# Tuning a nanobody against a blue copper domain protein

The target was a bacterial blue (type 1) copper domain-containing protein: MLNRFRAVFVFLVFCGGSLIAAEHEVGQKNKGFTVESLKIKVGDVVSFPNYDTFYHNVYSLSPTKIFDLGSYSQGKTQKVKFEKPGKITVQCAIHPEMKMTIDVQ

The starting binder was this nanobody, numbered sequentially along the chain: ELQLVESGGGLVQAGGSLTVSCAASGRTSGINAMAWSRQAPGKERELVAGINSYGITYYADTVKGRFTISRDNAKNTLYLQMNSLKPEDTAMYYCAADALSRGGKTTTSLYWGQGTQVTVSG

This is the structural model for those sequences.
Amino acid sequence: MLNRFRAVFVFLVFCGGSLIAAEHEVGQKNKGFTVESLKIKVGDVVSFPNYDTFYHNVYSLSPTKIFDLGSYSQGKTQKVKFEKPGKITVQCAIHPEMKMTIDVQ
Amino acid sequence: ELQLVESGGGLVQAGGSLTVSCAASGRTSGINAMAWSRQAPGKERELVAGINSYGITYYADTVKGRFTISRDNAKNTLYLQMNSLKPEDTAMYYCAADALSRGGKTTTSLYWGQGTQVTVSG
């Protein structure tokens, strides 16, 4: 029985966590982001669904990641992949009080 | 496909002014945010100024009060007016645009121009 003890050496094949990019949600509801701050890893994706009955915008002019998803209505979502470590302030241009922070590690 | 072409770079004396421009062509209807970044020799590329689709602007602390970003949507052109130039402003200046993120893509990358050189002497 040549292969009886193979299992003894299998343990180091599995590396945790960072092999698969995660997807996170930051909703837009009641003129606010549903998450005030979020820590993610390089390569992760964040979705920004609009749960309000009116339009929202999602943008960043932070050096780490510049984006502007335009405006979209209830039930629509847009996504952003974060490829560089650093901190990003995410805002709505329609509702200036709406802010949240993403820390990409 | 969206193309960005910078122009207006050159040699200028310290304390002088210069305007760089970025003409967008091709698929321009989806342009949302635009920005200027710069890269000096031996340094990382840094964001200088940005402007979103609503006209909200960002400036790096090193250029606040001296530089002004603006865009002319009818001409699909981004501008950077640079006043009170310093030798430390010497860099290749790159135009960037965020266009494809409006299409509902899972991920977006900025479109980049080829750059225009600004050299500040003195």

All structures and outcomes below were predicted rather than measured, and real binding may differ.

## CDR3, and CDR2 near target L61

The first mutant was I51F+S101G+R102Y+T107V. In the binder, I51 of CDR2 had grazed target L61 and T107 of CDR3 had grazed target K81, while S101 and R102, also in CDR3, had no steady partner. The mutant ranked far lower than the starting design, which remained the baseline.

V107 formed backbone hydrogen bonds with target K79 and K81, and the other new residues gained no contacts. Meanwhile, binder N52 lost its packing against target L61, and binder T108 its hydrogen bond to target K65. No single substitution could be blamed.

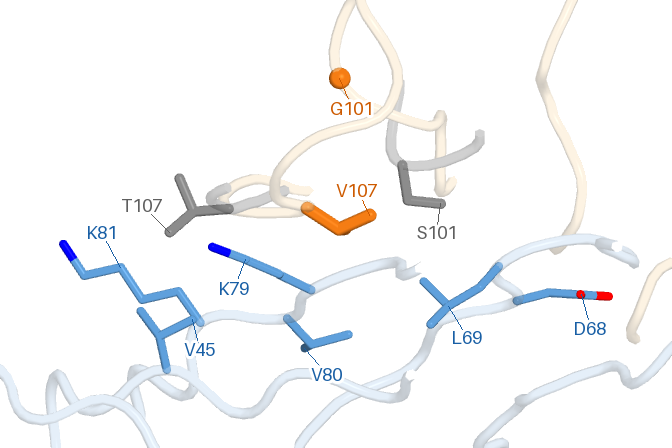
T107V and S101G near target V45, D68, L69 and K79 to K81, with old side chains in gray, new ones in orange and target residues in blue. In every panel, a dashed line is a polar contact in that particular model; the text counts only contacts that most of the models share.

N52A shortened a CDR2 side chain that had rested against target Y59 and L61. It was computed to be favorable and became the new baseline.

Alanine kept both contacts. Nearby, binder Y54 traded its contact with target N57 for a hydrogen bond to target S71, and binder Y58 stopped packing against target P63. Burying an amide without a partner is costly, so a methyl group probably suited this hydrophobic patch better.

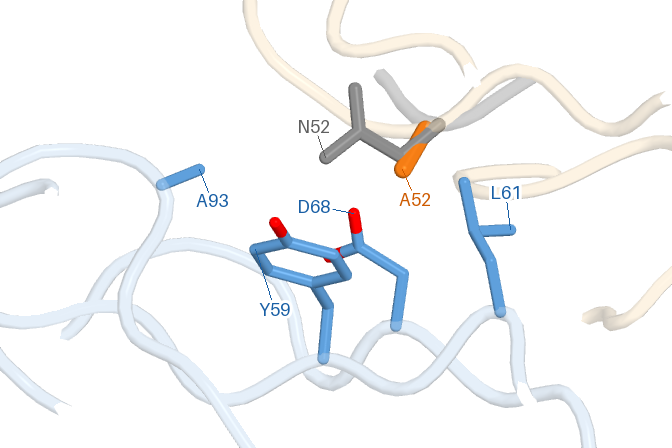
N52A with target Y59, L61, D68 and A93.

G50S added a side chain in CDR2, where glycine had only brushed target L61. This mutant came out behind in the prediction and was dropped.

Serine lightly touched target L61 and I66. Binder A52 shifted from target Y59 to D68, while binder Y58 regained target P63. Even a small side chain may have crowded this spot enough to unsettle the neighboring packing.

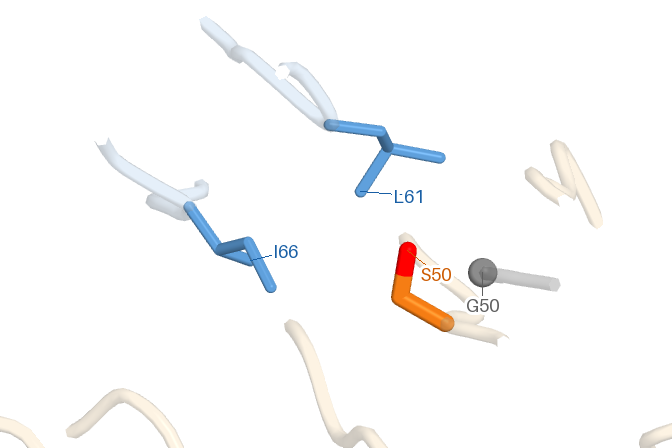
G50S beside target L61 and I66.

## CDR1 and CDR3 around target D68 and K79

In CDR1, N32S replaced an asparagine that lay against target D68 and hydrogen-bonded to its backbone. The result was a poorer predicted binder than the baseline.

Serine preserved both interactions, and binder Y58 picked up target P63, so the contacts did not explain the decline. The shorter side chain may simply have covered less surface.

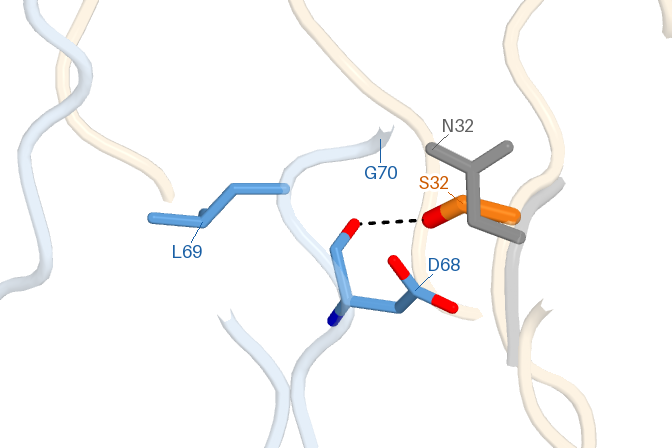
N32S with target D68, L69 and G70.

K105R exchanged one positive side chain for another in CDR3, where the lysine's backbone had hydrogen-bonded to that of target K79. The ranking was essentially unchanged, and lysine stayed.

Arginine lacked that bond and only skimmed target Q78, while binder Y58 again reached target P63. This particular backbone bond was apparently dispensable, or its loss was offset.

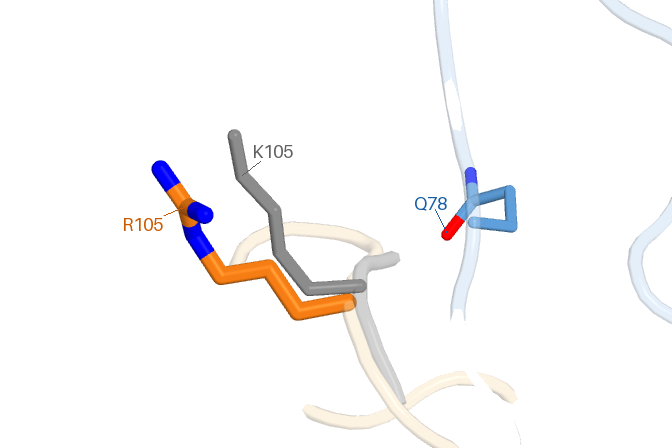
K105R near target Q78.

N32H put a ring in place of the CDR1 asparagine that touched target D68 and bonded to its backbone. It came out level with the baseline in the prediction and was not adopted.

Histidine gave up the hydrogen bond but lay against both target D68 and G70. Together with the serine result, this suggested that filling the space mattered at least as much as making the bond.

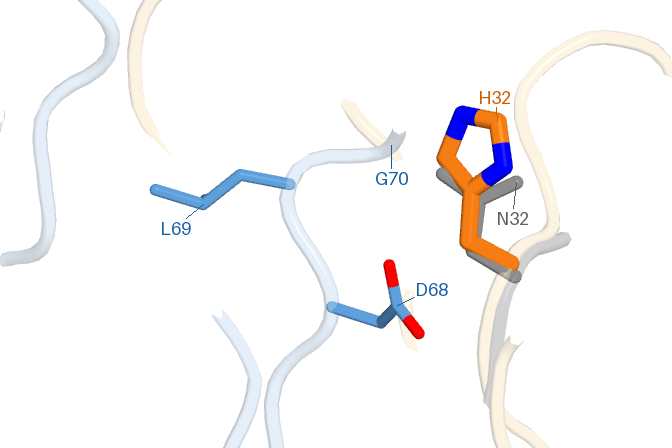
N32H with target D68, L69 and G70.

## The CDR2 face over target Y59 and L61

T57S removed a methyl group from a CDR2 residue in marginal contact with target L61. The substitution was computed to be neutral, and the baseline stood. Serine made the same faint contact, so the methyl group probably contributed little.

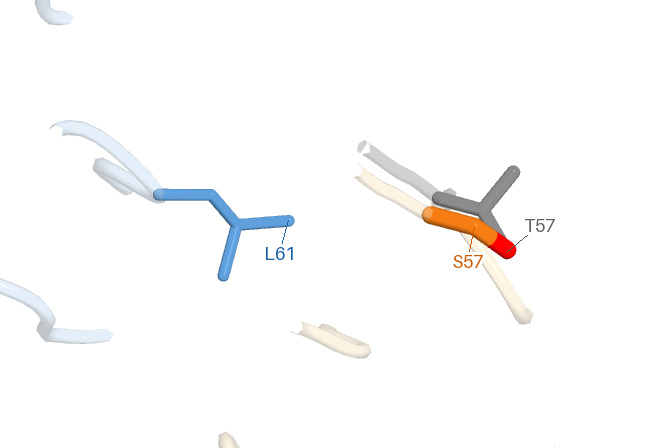
T57S beside target L61.

Next door, Y58L replaced a tyrosine that leaned on target L61. The mutant was expected to be a weaker binder.

Leucine still met target L61, but L47 in the binder's framework lost its contact with target I66. A branched, wholly nonpolar side chain may have seated this face less well, even though its immediate partner was also hydrophobic.

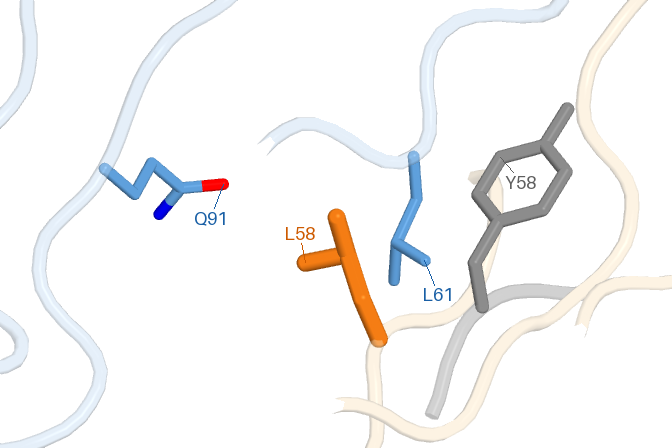
Y58L with target L61 and Q91.

I56P altered a CDR2 residue that sat against target Y59 and A93. It ranked lower than the baseline, so isoleucine was retained.

Proline touched the same two residues, and binder Y58 gained target P63, leaving no obvious explanation in the contacts. Proline restricts the backbone and removes an amide hydrogen, either of which could have strained CDR2.

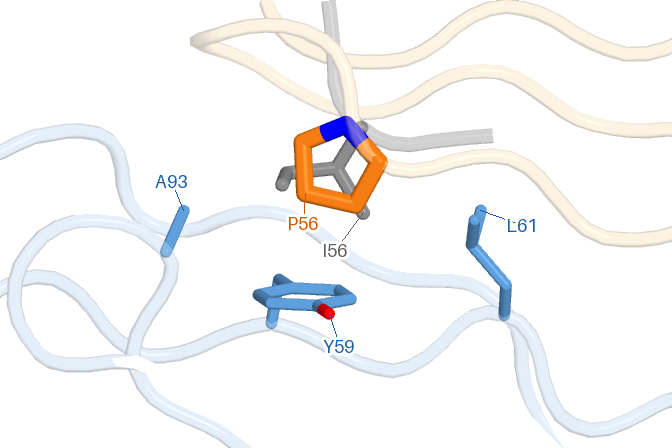
I56P with target Y59, L61 and A93.

Y58K swapped the tyrosine lying on target L61 for a long, flexible, charged residue. This mutant came out ahead in the prediction, making N52A+Y58K the baseline.

Lysine kept the contact with target L61 and showed no new salt bridge or hydrogen bond. One plausible reading was that the position was partly exposed: lysine's hydrocarbon stem could cover the target leucine while its charged tip stayed in water, an option that Y58L had not offered.

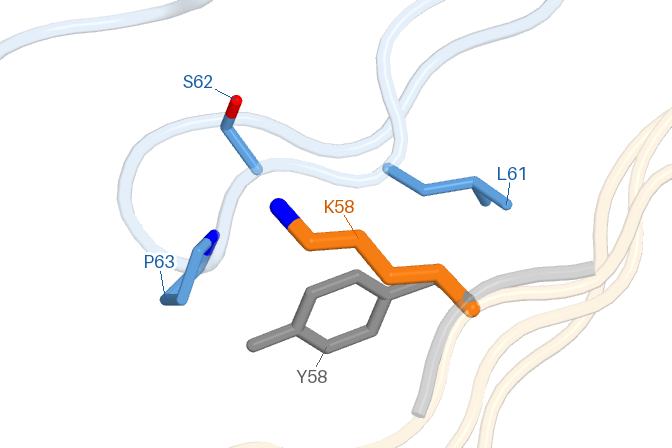
Y58K with target L61, S62 and P63.

I51T made a CDR2 residue smaller and more polar at a site that just reached target L61. The prediction did not separate it from the baseline, and isoleucine stayed. Threonine touched target L61 just as lightly, suggesting that this side chain played little direct part in the interface.

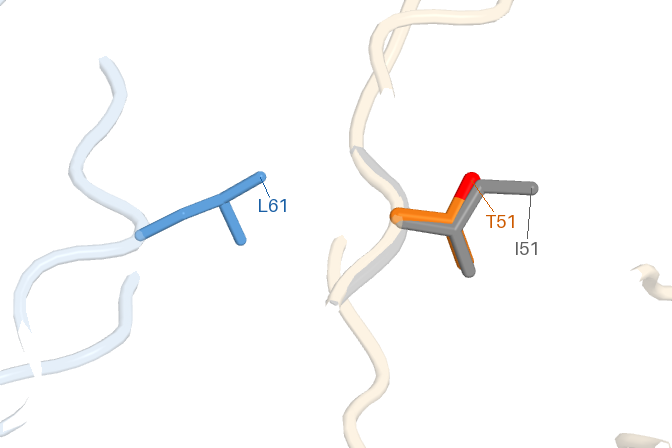
I51T near target L61.

G50M placed a long hydrophobic side chain where the CDR2 glycine had skirted target L61. It was computed to be strongly unfavorable.

The nanobody could no longer be placed reliably on the target, so no new contacts could be read. With serine unfavorable and methionine much more so, the likeliest reason was a lack of room for a side chain at position 50.

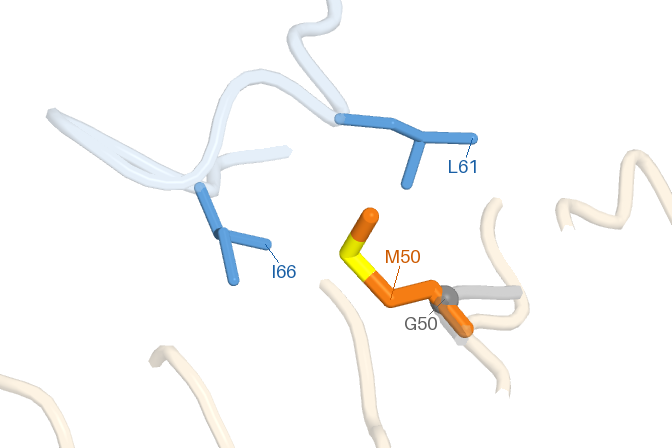
G50M with target L61 and I66.

## The target's K79 strand and neighboring loops

T106I replaced a CDR3 threonine that, in this baseline, lay against target K81. The mutant ranked about the same and was set aside.

Isoleucine rested on target K79 instead. The backbones of binder K105, T107 and T108 gained hydrogen bonds to target K79, K81 and K65, respectively, while T107 lost its contact with target Q78 and a bond to the K79 backbone. CDR3 seemed to have exchanged one arrangement for another of similar worth.

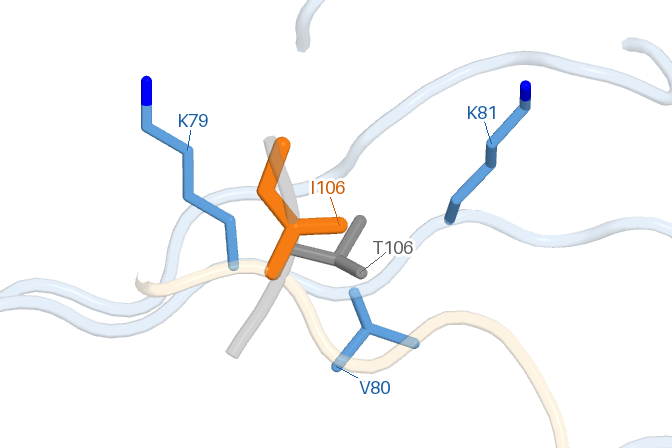
T106I along target K79, V80 and K81.

T108S trimmed a CDR3 residue that had made glancing contact with target F67, D68 and L69. Predicted binding hardly moved, and the baseline was kept.

The serine's backbone hydrogen-bonded to target K65, and binder L100 settled against target L69. Binder T107, however, lost target Q78 and a bond to the target K79 backbone. The gains and losses presumably canceled.

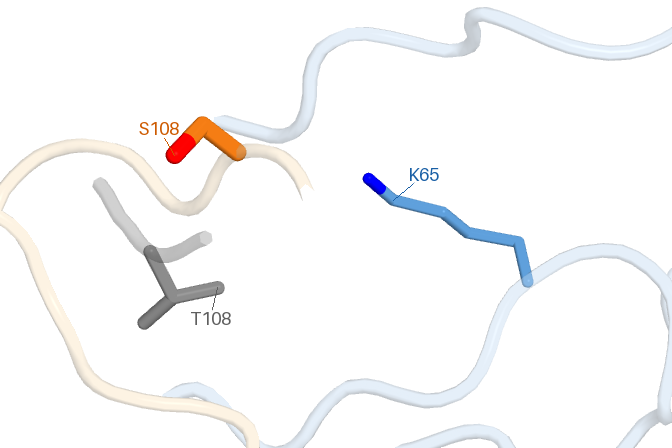
T108S near target K65, with the old binder laid onto the new pose.

N32Q+S53K+Y54M+D98I changed all three CDRs. Binder N32, S53 and D98 had each hydrogen-bonded to target D68, with D98 also touching target F67. Binder Y54 had bonded to target S71 and covered target A93 and I94. The combination was a far poorer predicted binder and was discarded.

No trustworthy bound arrangement emerged. Replacing three partners of target D68 at once may have dismantled a polar anchor, but the individual effects, including that of losing the aromatic ring, could not be separated.

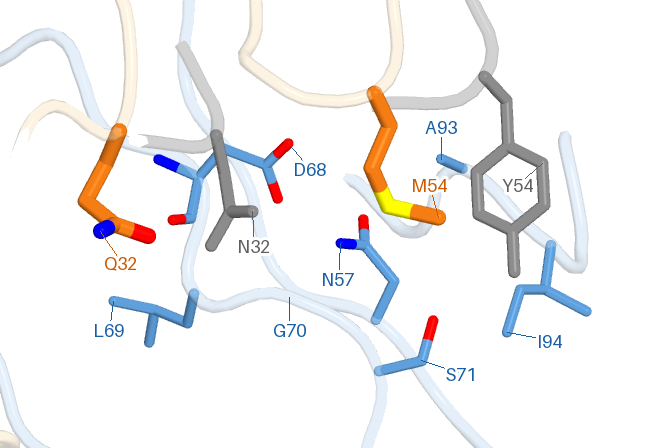
Y54M and N32Q with target N57, D68 to S71, A93 and I94.

Y54F+S101P+T106I+S109E combined one CDR2 substitution with three in CDR3. Binder Y54 had contacted target S71, A93 and I94, and T106 had lain against target K81, whereas S101 and S109 had no lasting contacts. The mutant was expected to be a stronger binder, and all four substitutions joined the baseline.

F54 stayed on target A93 and I94 without the hydrogen bond to S71. P101 brushed target Q78, I106 brushed target K79, and E109 found no steady partner. Binder A33, L100 and T107 gained packing against target D68, L69 and V45, respectively, although T107 lost target Q78 and its hydrogen bonds to target K79. Proline might have steadied CDR3 in a better-packed shape, but the gain belonged to the set. Only T106I had been tried alone, with no clear effect.

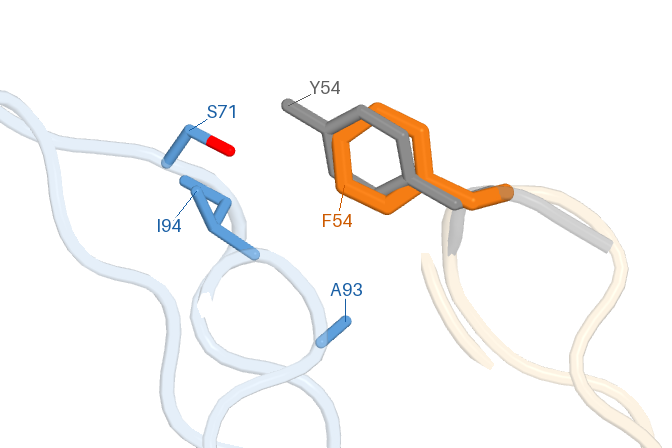
Y54F with target S71, A93 and I94.

## The CDR2 flank and the base of CDR3

T57Y introduced a large aromatic group where the CDR2 threonine had lightly touched target L61. It came out behind the updated baseline in the prediction.

Tyrosine made no steady contact with the target, and binder L47 came away from target I66. Since serine had been tolerated here, the added bulk may have disturbed the surrounding fit while offering nothing in return.

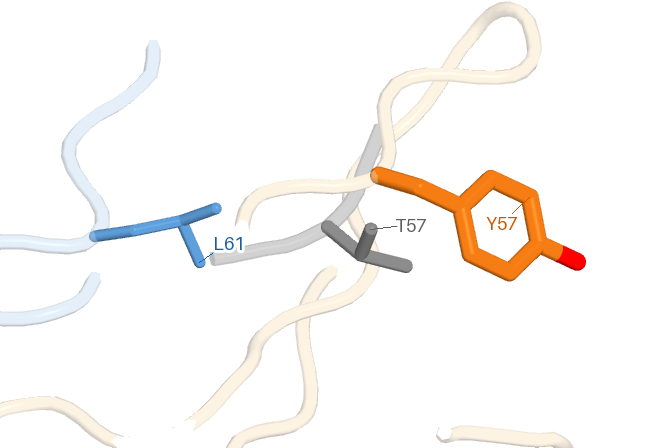
T57Y near target L61.

K58F replaced the CDR2 lysine resting on target L61 with a nonpolar ring. The substitution was computed to be unfavorable, so lysine remained.

Phenylalanine reached both target L61 and P63, yet the extra contact did not pay off. Like the leucine result, this fitted the idea that position 58 needed a polar end facing the water.

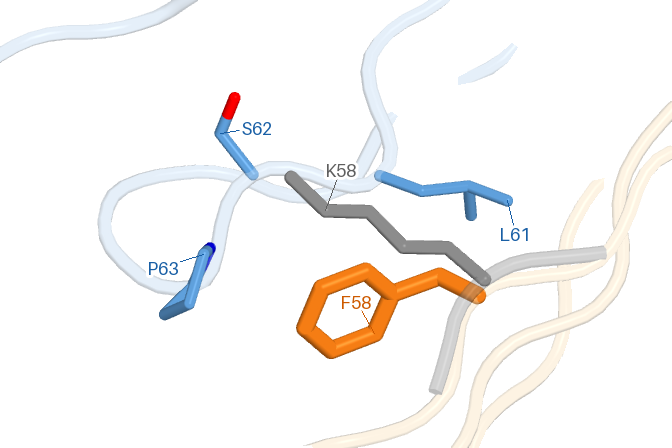
K58F with target L61, S62 and P63.

At the base of CDR3, D98Y replaced an aspartate that touched target F67 and hydrogen-bonded to the target D68 backbone. The mutant ranked on a par with the baseline and was not carried forward.

Tyrosine lay against target I66 instead. Binder I106 gained packing against target V45, K79 and K81, while binder T107 lost the first two and binder A33 lost target D68. The new packing may have compensated for the missing hydrogen bond.

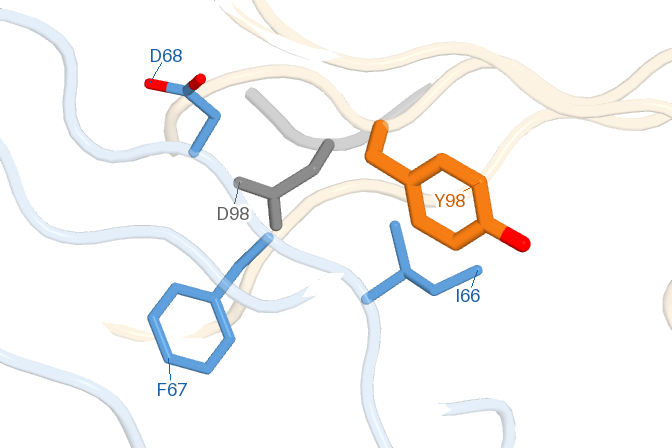
D98Y with target I66, F67 and D68.

## The whole interface

The best design was N52A+Y54F+Y58K+S101P+T106I+S109E. It ranked far higher than the starting nanobody, and its interface was predicted with confidence.

Its sequence was: ELQLVESGGGLVQAGGSLTVSCAASGRTSGINAMAWSRQAPGKERELVAGIASFGITKYADTVKGRFTISRDNAKNTLYLQMNSLKPEDTAMYYCAADALPRGGKITTELYWGQGTQVTVSG

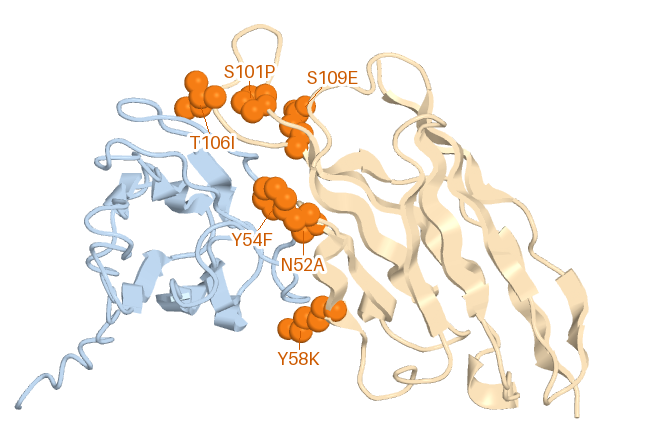
The final complex, with the target in pale blue, the binder in pale orange and side chains that differ from the start as orange spheres.

The predictions favored a snug, largely nonpolar CDR2 face. A small alanine at binder position 52 met target Y59 and L61, I56 met target Y59 and A93, and an aromatic ring at 54 covered target A93 and I94. Lysine was the best residue tried at 58, perhaps for its nonpolar stem and charged tip. Framework L47 extended this surface over target P63 and I66.

The favored design also surrounded target D68 with hydrogen bonds from binder N32, S53 and D98, although histidine at 32 and tyrosine at 98 were each tolerated. In CDR3, L100 lay on target L69, T107 lay along target V45 and K79 to K81, and the T108 backbone paired with target K79. This loop accepted several arrangements, and its retained substitutions were favored as a group with Y54F.

On the binder, the predictions argued against adding a side chain at G50, serine at 32, proline at 56, a bulky ring at 57, wholly nonpolar residues at 58, and replacing the partners of target D68 together with the ring at 54. Overall, they favored side chains matched to the available space and likely exposure over those that merely added contacts.